Biochemist: The target is an Ig-like domain-containing protein, and the binder is a nanobody.

Target sequence: MELLPLLCLCLLTRSGVTSAQTNGPAPITVEEDRYVMLPCSLSNKEDITSGVFDWKKDGADAFFYANGQHSNTGRGGQIQQFKGRVFHFEDELKHGNASIIITNTKVADSGNYTCYFPKLQPPQTFKIELVVGEYVH

Starting nanobody: QVQLQESGGGLVQAGGSLRLSCAASGSLSGVLFTGWYRQAPGKEREFVAAISSRGSTNYADSVKGRFTISRDNAKNTVYLQMNSLKPEDTAVYYCAVLKVDGSIRSYWGQGTQVTVSS

Folding the sequences together gives this model.
Amino acid sequence: MELLPLLCLCLLTRSGVTSAQTNGPAPITVEEDRYVMLPCSLSNKEDITSGVFDWKKDGADAFFYANGQHSNTGRGGQIQQFKGRVFHFEDELKHGNASIIITNTKVADSGNYTCYFPKLQPPQTFKIELVVGEYVH
Amino acid sequence: QVQLQESGGGLVQAGGSLRLSCAASGSLSGVLFTGWYRQAPGKEREFVAAISSRGSTNYADSVKGRFTISRDNAKNTVYLQMNSLKPEDTAVYYCAVLKVDGSIRSYWGQGTQVTVSS
């Protein structure tokens, strides 16, 4: 069951966010001071609760998860920009969903994101471009 | 811990209306959005409508123009006004909350039955 990603996607599209994980990467666009979901789901939906996934923005650490420990429990080297603003979906891990939400979006969050699963055979990488624009009063 | 109590389901003729309520209690800090899902017998649970903590709304295509989601913050209650009901709307309707507490977690009500007769 994929309820949480659908719920987030629907809310994000009403906030002006274009959420896409496609074979020709269309950027996801959001205004600043909103939230955005960056989708990353395994097609076979295998349980990743005991696995590893690693989100980077332009090569810098955005969010790290390993076997129940993650950036918000102090695991990994998350850069200061993201501290306290990036969250994974705990109930979706058993369905292969490593998507994240970035809250309080900032123009500086714009960039090229990768979602990496180093322990899969073969390892898998997903790529998303995020564009955060200044909102209009 | 969030507790959700749905109410307002029942039997209604096609073309009729119902209003569902979802009263929330417990630890309500960090709620991102509250939504409604439904599950008909033998089918997968599907999205119906949601409202964010900032008031943005979204609807499944099948209910746009007929259903309206709203929130009363003083009562911690989210409503689903369902108009022009069709037999295809027959399902158990579940309220769900998505909340941040170190990670994002979902909380679900027990569901309320909506039955639309022709």

Where is the site?

Structural biologist: It spans the target's leucine-rich N-terminal stretch, the region around Arg34, and a strand and helix running from Phe87 to Glu92. Numbering is sequential along each chain, with no antibody scheme. Structures and binding effects alike are predictions from modelled interfaces, not measurements. Each variant is compared with its parent, the best design so far.

Biochemist: How does Ile104→Trp, in CDR3, affect binding?

Structural biologist: It is predicted to impair binding. Ile104 rests against the target's Phe87, Phe89 and Ile101, while its backbone hydrogen-bonds to those of target His88 and Glu90. With tryptophan, no reliable pose emerges, perhaps because the bulky ring cannot fit while the backbones stay paired.

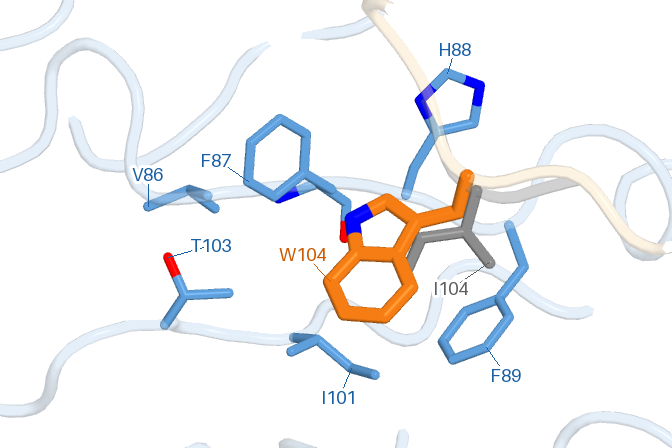
Ile104→Trp overlaid on the parent's pose, with the old side chain gray, the new one orange, and target residues including Phe87, Phe89 and Ile101 blue. Throughout, dashed lines are the polar contacts of just the one model drawn; the discussion ignores those that don't recur across predictions.

Biochemist: If the binder carried Arg105→Glu, next door, would it bind more strongly?

Structural biologist: No, predicted binding weakens. Arg105 lies against the target's Glu90, and the glutamate variant cannot be placed with confidence. A negative charge beside target Glu90 and Asp91 is probably repelled.

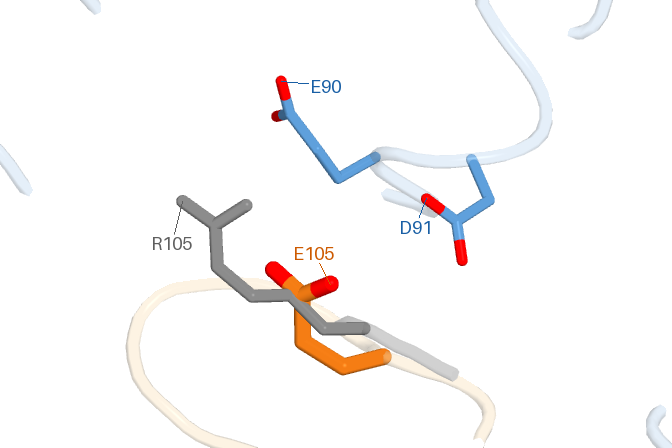
Arg105→Glu beside target Glu90 and Asp91.

Biochemist: Does Arg54→Phe, in CDR2, make a better binder?

Structural biologist: Yes, it is predicted to. Arginine forms a salt bridge with target Asp33 and hydrogen-bonds to its backbone, but sits near the similarly charged target Arg34. In a shifted pose, phenylalanine leans on target Arg34 and Tyr35. Added packing and relief from repulsion seem to outweigh the lost polar bonds. This variant becomes the parent.

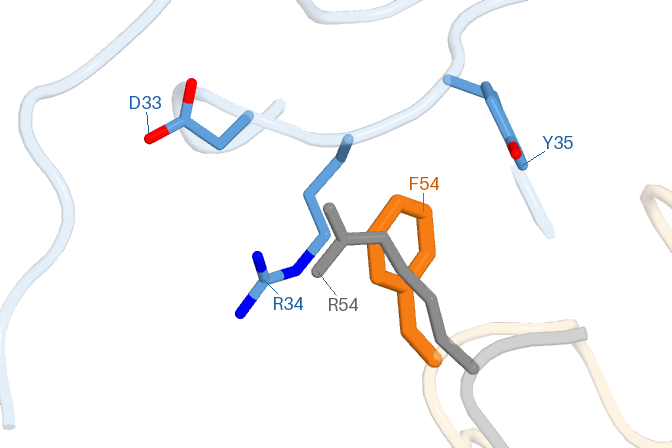
Arg54→Phe with target Asp33, Arg34 and Tyr35.

Biochemist: What does Phe54→Gly do to binding?

Structural biologist: It impairs modelled binding. Glycine gives up the ring's contacts with target Arg34 and Tyr35 and makes no lasting ones itself. That suggests phenylalanine contributes more than the mere absence of a charge, and it stays.

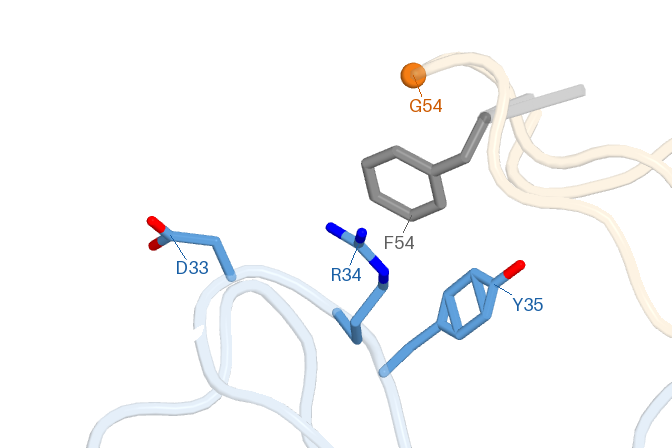
Phe54→Gly near target Asp33, Arg34 and Tyr35.

Biochemist: Would Ile104→Gly strengthen binding?

Structural biologist: No, it is expected to weaken it greatly. Isoleucine touches target Phe87, His88, Phe89 and Ile101 in this parent; without it, the pose is uncertain. Glycine presumably leaves that largely hydrophobic patch uncovered and loosens the paired backbone.

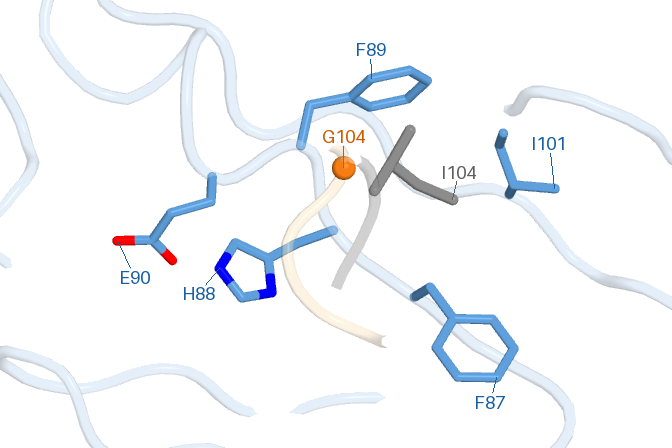
Ile104→Gly overlaid on the parent's pose, with target Phe87, Phe89 and Ile101.

Biochemist: Is the binder better with Ser106→Arg, in CDR3?

Structural biologist: No, it is predicted to be about the same. Serine only grazes target Asp91, whereas arginine forms salt bridges with target Asp91 and Glu92 and touches Leu4. The cost of desolvating and ordering a long, charged side chain may cancel those gains. The parent keeps serine.

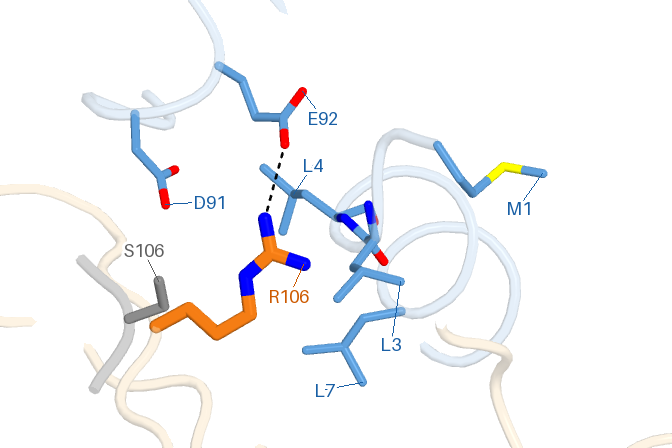
Ser106→Arg with target Leu4, Asp91 and Glu92.

Biochemist: How would you characterise Ile104→Tyr?

Structural biologist: As a large loss of predicted binding. Isoleucine's hydrophobic contacts and backbone pairing give way to a complex with no dependable arrangement. Although the target offers aromatic rings here, a long, rigid ring with a polar tip appears to fit poorly.

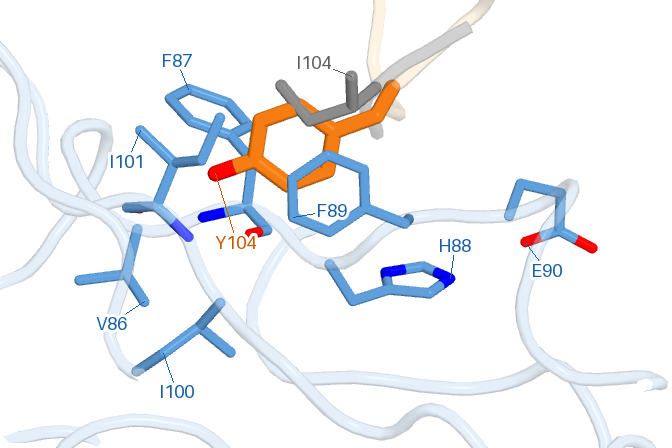
Ile104→Tyr overlaid on the parent's pose, with target Phe87, His88, Phe89 and Ile101.

Biochemist: With Ser103→Pro, also in CDR3, would binding get stronger?

Structural biologist: No, computed binding stays about level. Serine touches target His88, and proline reaches both His88 and Glu90. The loop seems to tolerate the rigid ring, but the added contact brings no clear benefit, so serine remains.

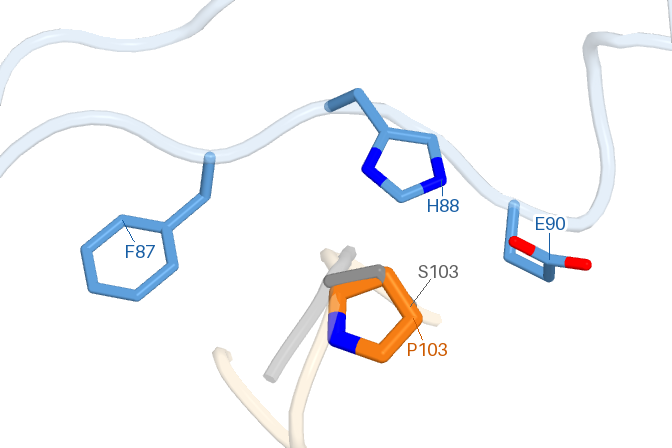
Ser103→Pro beside target Phe87, His88 and Glu90.

Biochemist: Does Leu98→Tyr, early in CDR3, improve the binder?

Structural biologist: Yes, according to the prediction. Leucine touches target Leu7; tyrosine keeps that contact and extends to target Leu4 and Phe89. The larger ring plausibly bridges the N-terminal stretch and the hydrophobic patch. The binder's Ser106 also gains hydrogen bonds to target Asp91. Tyr98 is carried forward.

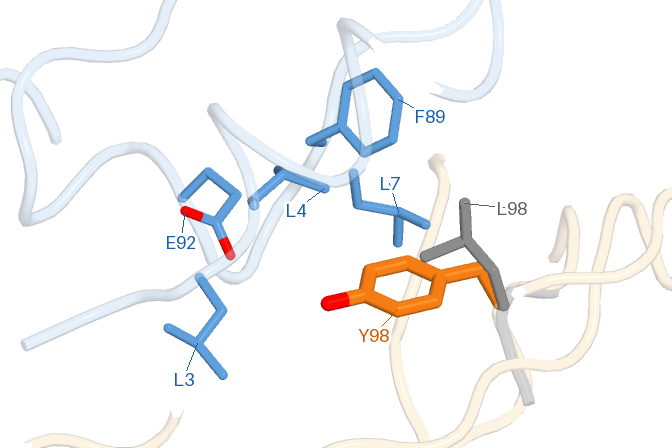
Leu98→Tyr among target Leu4, Leu7 and Phe89.

Biochemist: What is the outcome of Gly102→Met, in the same loop?

Structural biologist: Improved binding is predicted. The backbone hydrogen bond to target Asn72 persists, and the new side chain settles against target Asn72 and Thr73, probably covering surface that glycine leaves open. The pose shifts, and binder Asn58 loses touch with target Cys10. Met102 joins the parent.

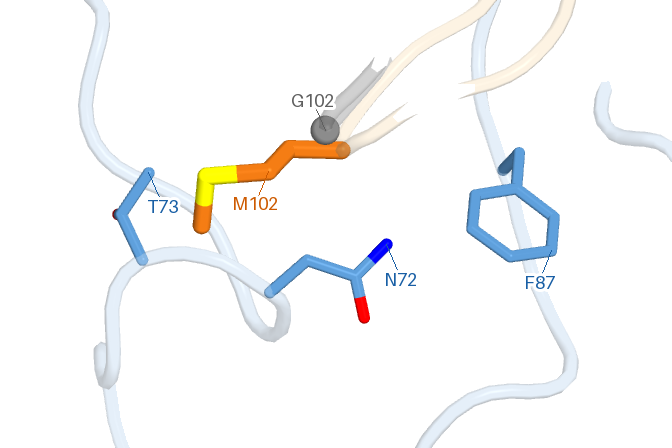
Gly102→Met with target Asn72, Thr73 and Phe87.

Biochemist: If this parent carried Phe54→Arg, would it bind more tightly?

Structural biologist: No, modelled binding weakens. Arginine recovers the salt bridge to target Asp33, but forfeits the ring's packing on target Arg34 and Tyr35 and again brings like charges together. The pose shifts, and binder Ile104 loses its packing against target His88. Phenylalanine stays.

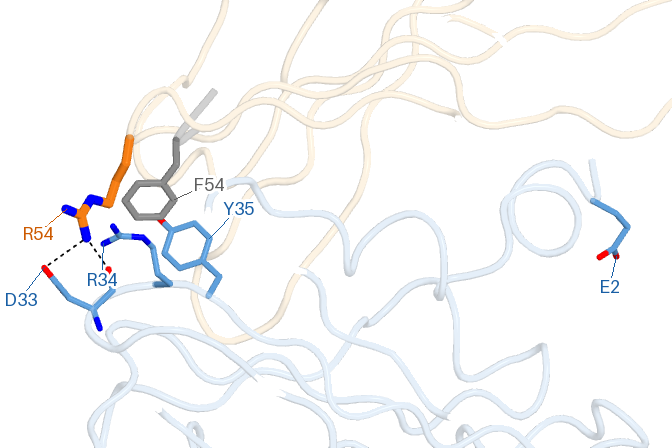
Phe54→Arg near target Asp33, Arg34 and Tyr35.

Biochemist: Does Ser56→Tyr, in CDR2, make it a better binder?

Structural biologist: Yes, predicted binding improves. Serine has no consistent partner, while tyrosine lies against target Leu9 and Arg34 and hydrogen-bonds to target Glu31 and Arg34. A ring tipped with a hydroxyl seems well matched to this partly oily, partly charged surface. As the pose shifts, binder Asn58 gains a hydrogen bond to the backbone of target Pro5. This is the new parent.

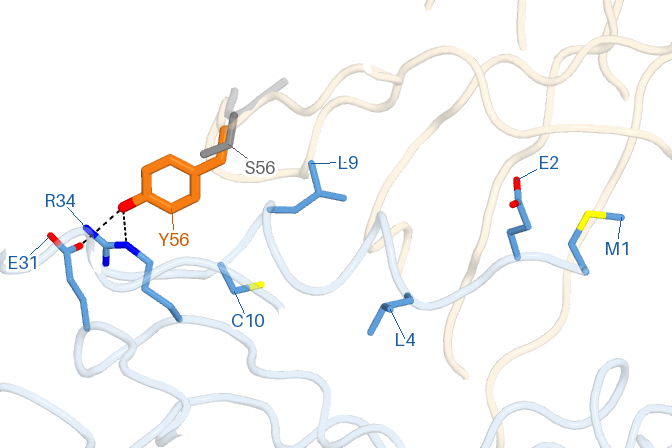
Ser56→Tyr with target Leu9, Glu31 and Arg34.

Biochemist: How does binding respond to Tyr98→Leu now?

Structural biologist: It is predicted to fall sharply. Tyrosine by now contacts target Leu3, Leu6 and Phe89; leucine, in a shifted pose, reaches only target Leu4. Binder Leu32, Asn58 and Ser103 lose their respective links to target Ile101, Pro5 and Glu90. New contacts from binder Phe33, Tyr37 and Tyr56 do not compensate, suggesting that Tyr98, which is retained, helps position the wider interface.

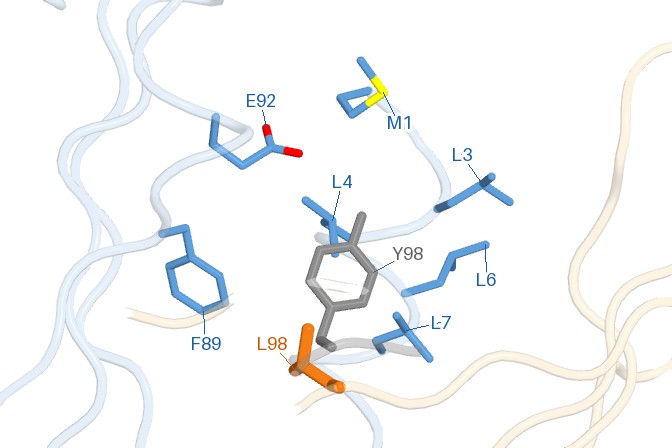
Tyr98→Leu among target Leu3, Leu4, Leu6 and Phe89.

Biochemist: Would Arg105→Lys give stronger binding?

Structural biologist: No, weaker binding is expected. Both side chains lie against target Glu90, but lysine lacks the salt bridge that arginine makes to target Asp91 in this parent. Binder Leu32 also loses target Ile101, and binder Asn58 its bond to target Pro5. Charge alone seems insufficient; arginine's reach and broad guanidinium group may matter.

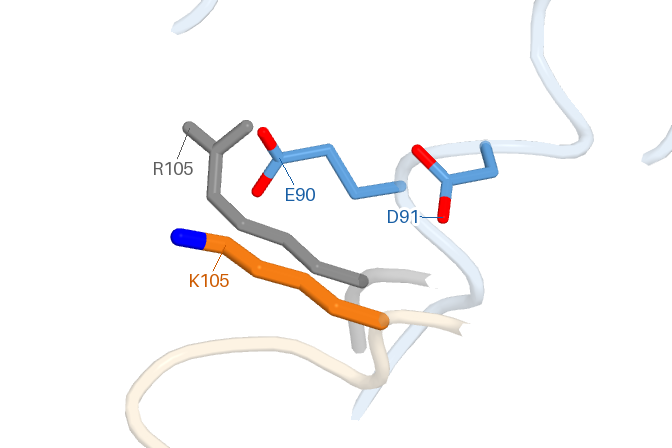
Arg105→Lys beside target Glu90 and Asp91.

Biochemist: Does Ile104→Asn yield a better binder?

Structural biologist: No, a far worse one in the prediction, with no trustworthy pose. Asparagine is close to isoleucine in size, but its amide would probably be costly to bury where isoleucine meets target Phe87, Phe89 and Ile101.

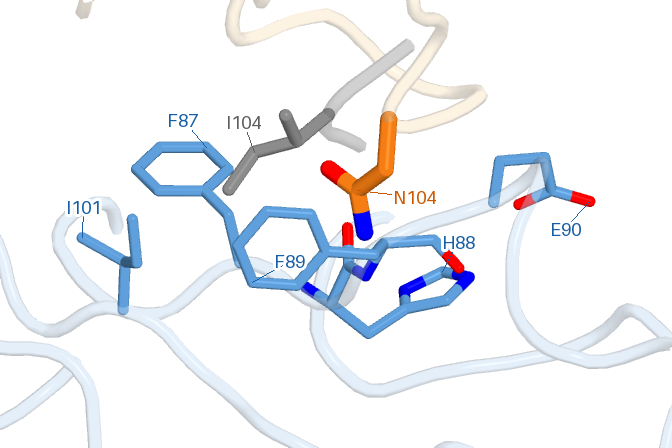
Ile104→Asn overlaid on the parent's pose, with target Phe87, Phe89 and Ile101.

Biochemist: What effect does Val100→Asp, in CDR3, have?

Structural biologist: It severely impairs computed binding. Valine sits against target Phe87, whereas the aspartate variant finds no convincing placement. A carboxylate pressed against that ring would likely shed water without gaining a polar partner.

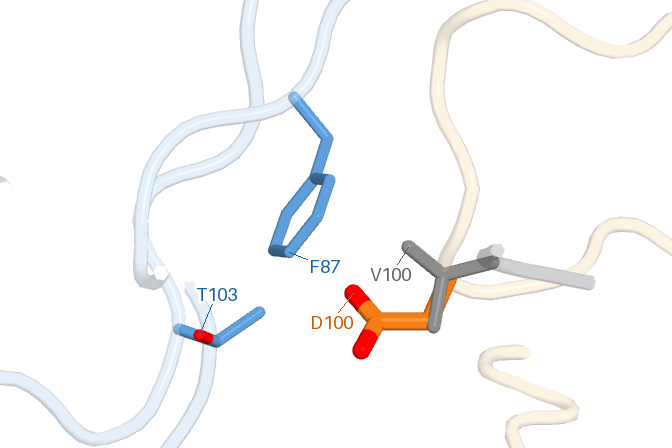
Val100→Asp overlaid on the parent's pose, with target Phe87 and Thr103.

Biochemist: If the binder carried Met102→Asn, would binding strengthen?

Structural biologist: No, it is predicted to weaken. Asparagine preserves the backbone hydrogen bond to target Asn72 but loses methionine's contact with target Thr73, perhaps because it is shorter and more polar. The pose shifts, and binder Leu32, Asn58 and Arg105 lose their respective links to target Ile101, Pro5 and Asp91. Methionine stays.

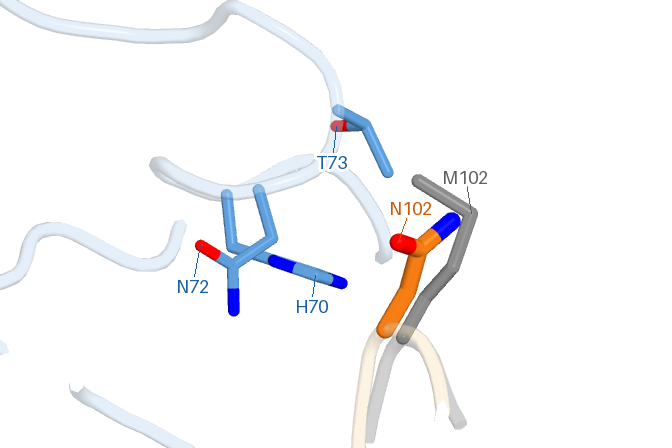
Met102→Asn near target His70, Asn72 and Thr73.

Biochemist: Which design comes out best overall?

Structural biologist: The one combining Arg54→Phe, Ser56→Tyr, Leu98→Tyr and Gly102→Met. Its predicted binding is far better than the starting nanobody's, and its interface is modelled with confidence.

Final sequence: QVQLQESGGGLVQAGGSLRLSCAASGSLSGVLFTGWYRQAPGKEREFVAAISSFGYTNYADSVKGRFTISRDNAKNTVYLQMNSLKPEDTAVYYCAVYKVDMSIRSYWGQGTQVTVSS

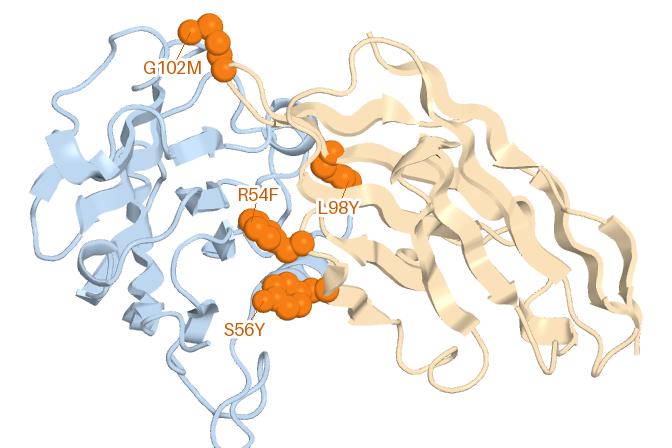
The whole final complex, with the target pale blue, the binder pale orange, and side chains that differ from the start as orange spheres.

Biochemist: So what does this target want from a binder?

Structural biologist: The predictions favor a CDR3 that pairs its backbone with target His88 and Glu90 and sets compact hydrophobic side chains on the patch formed by target Phe87, Phe89 and Ile101. Binder Ile104 and Val100 fill that role. Around them, the preferred residues are tyrosine at 98, spanning the target's N-terminal leucines and Phe89; a long, nonpolar methionine at 102, reaching target Thr73; and arginine at 105, facing target Glu90 and Asp91. In CDR2, they favor aromatic rings near target Arg34: phenylalanine at 54 for packing, and tyrosine at 56 for both packing and hydrogen bonds.

They argue against large aromatics, glycine or asparagine at binder position 104, negative charge at 100 or 105, and even lysine at 105. Arginine at 54 is disfavored, as are the smaller residues tried at 54, 98 and 102. Extra contacts do not guarantee a gain either, since proline at 103 and arginine at 106 add them while leaving predicted binding about the same.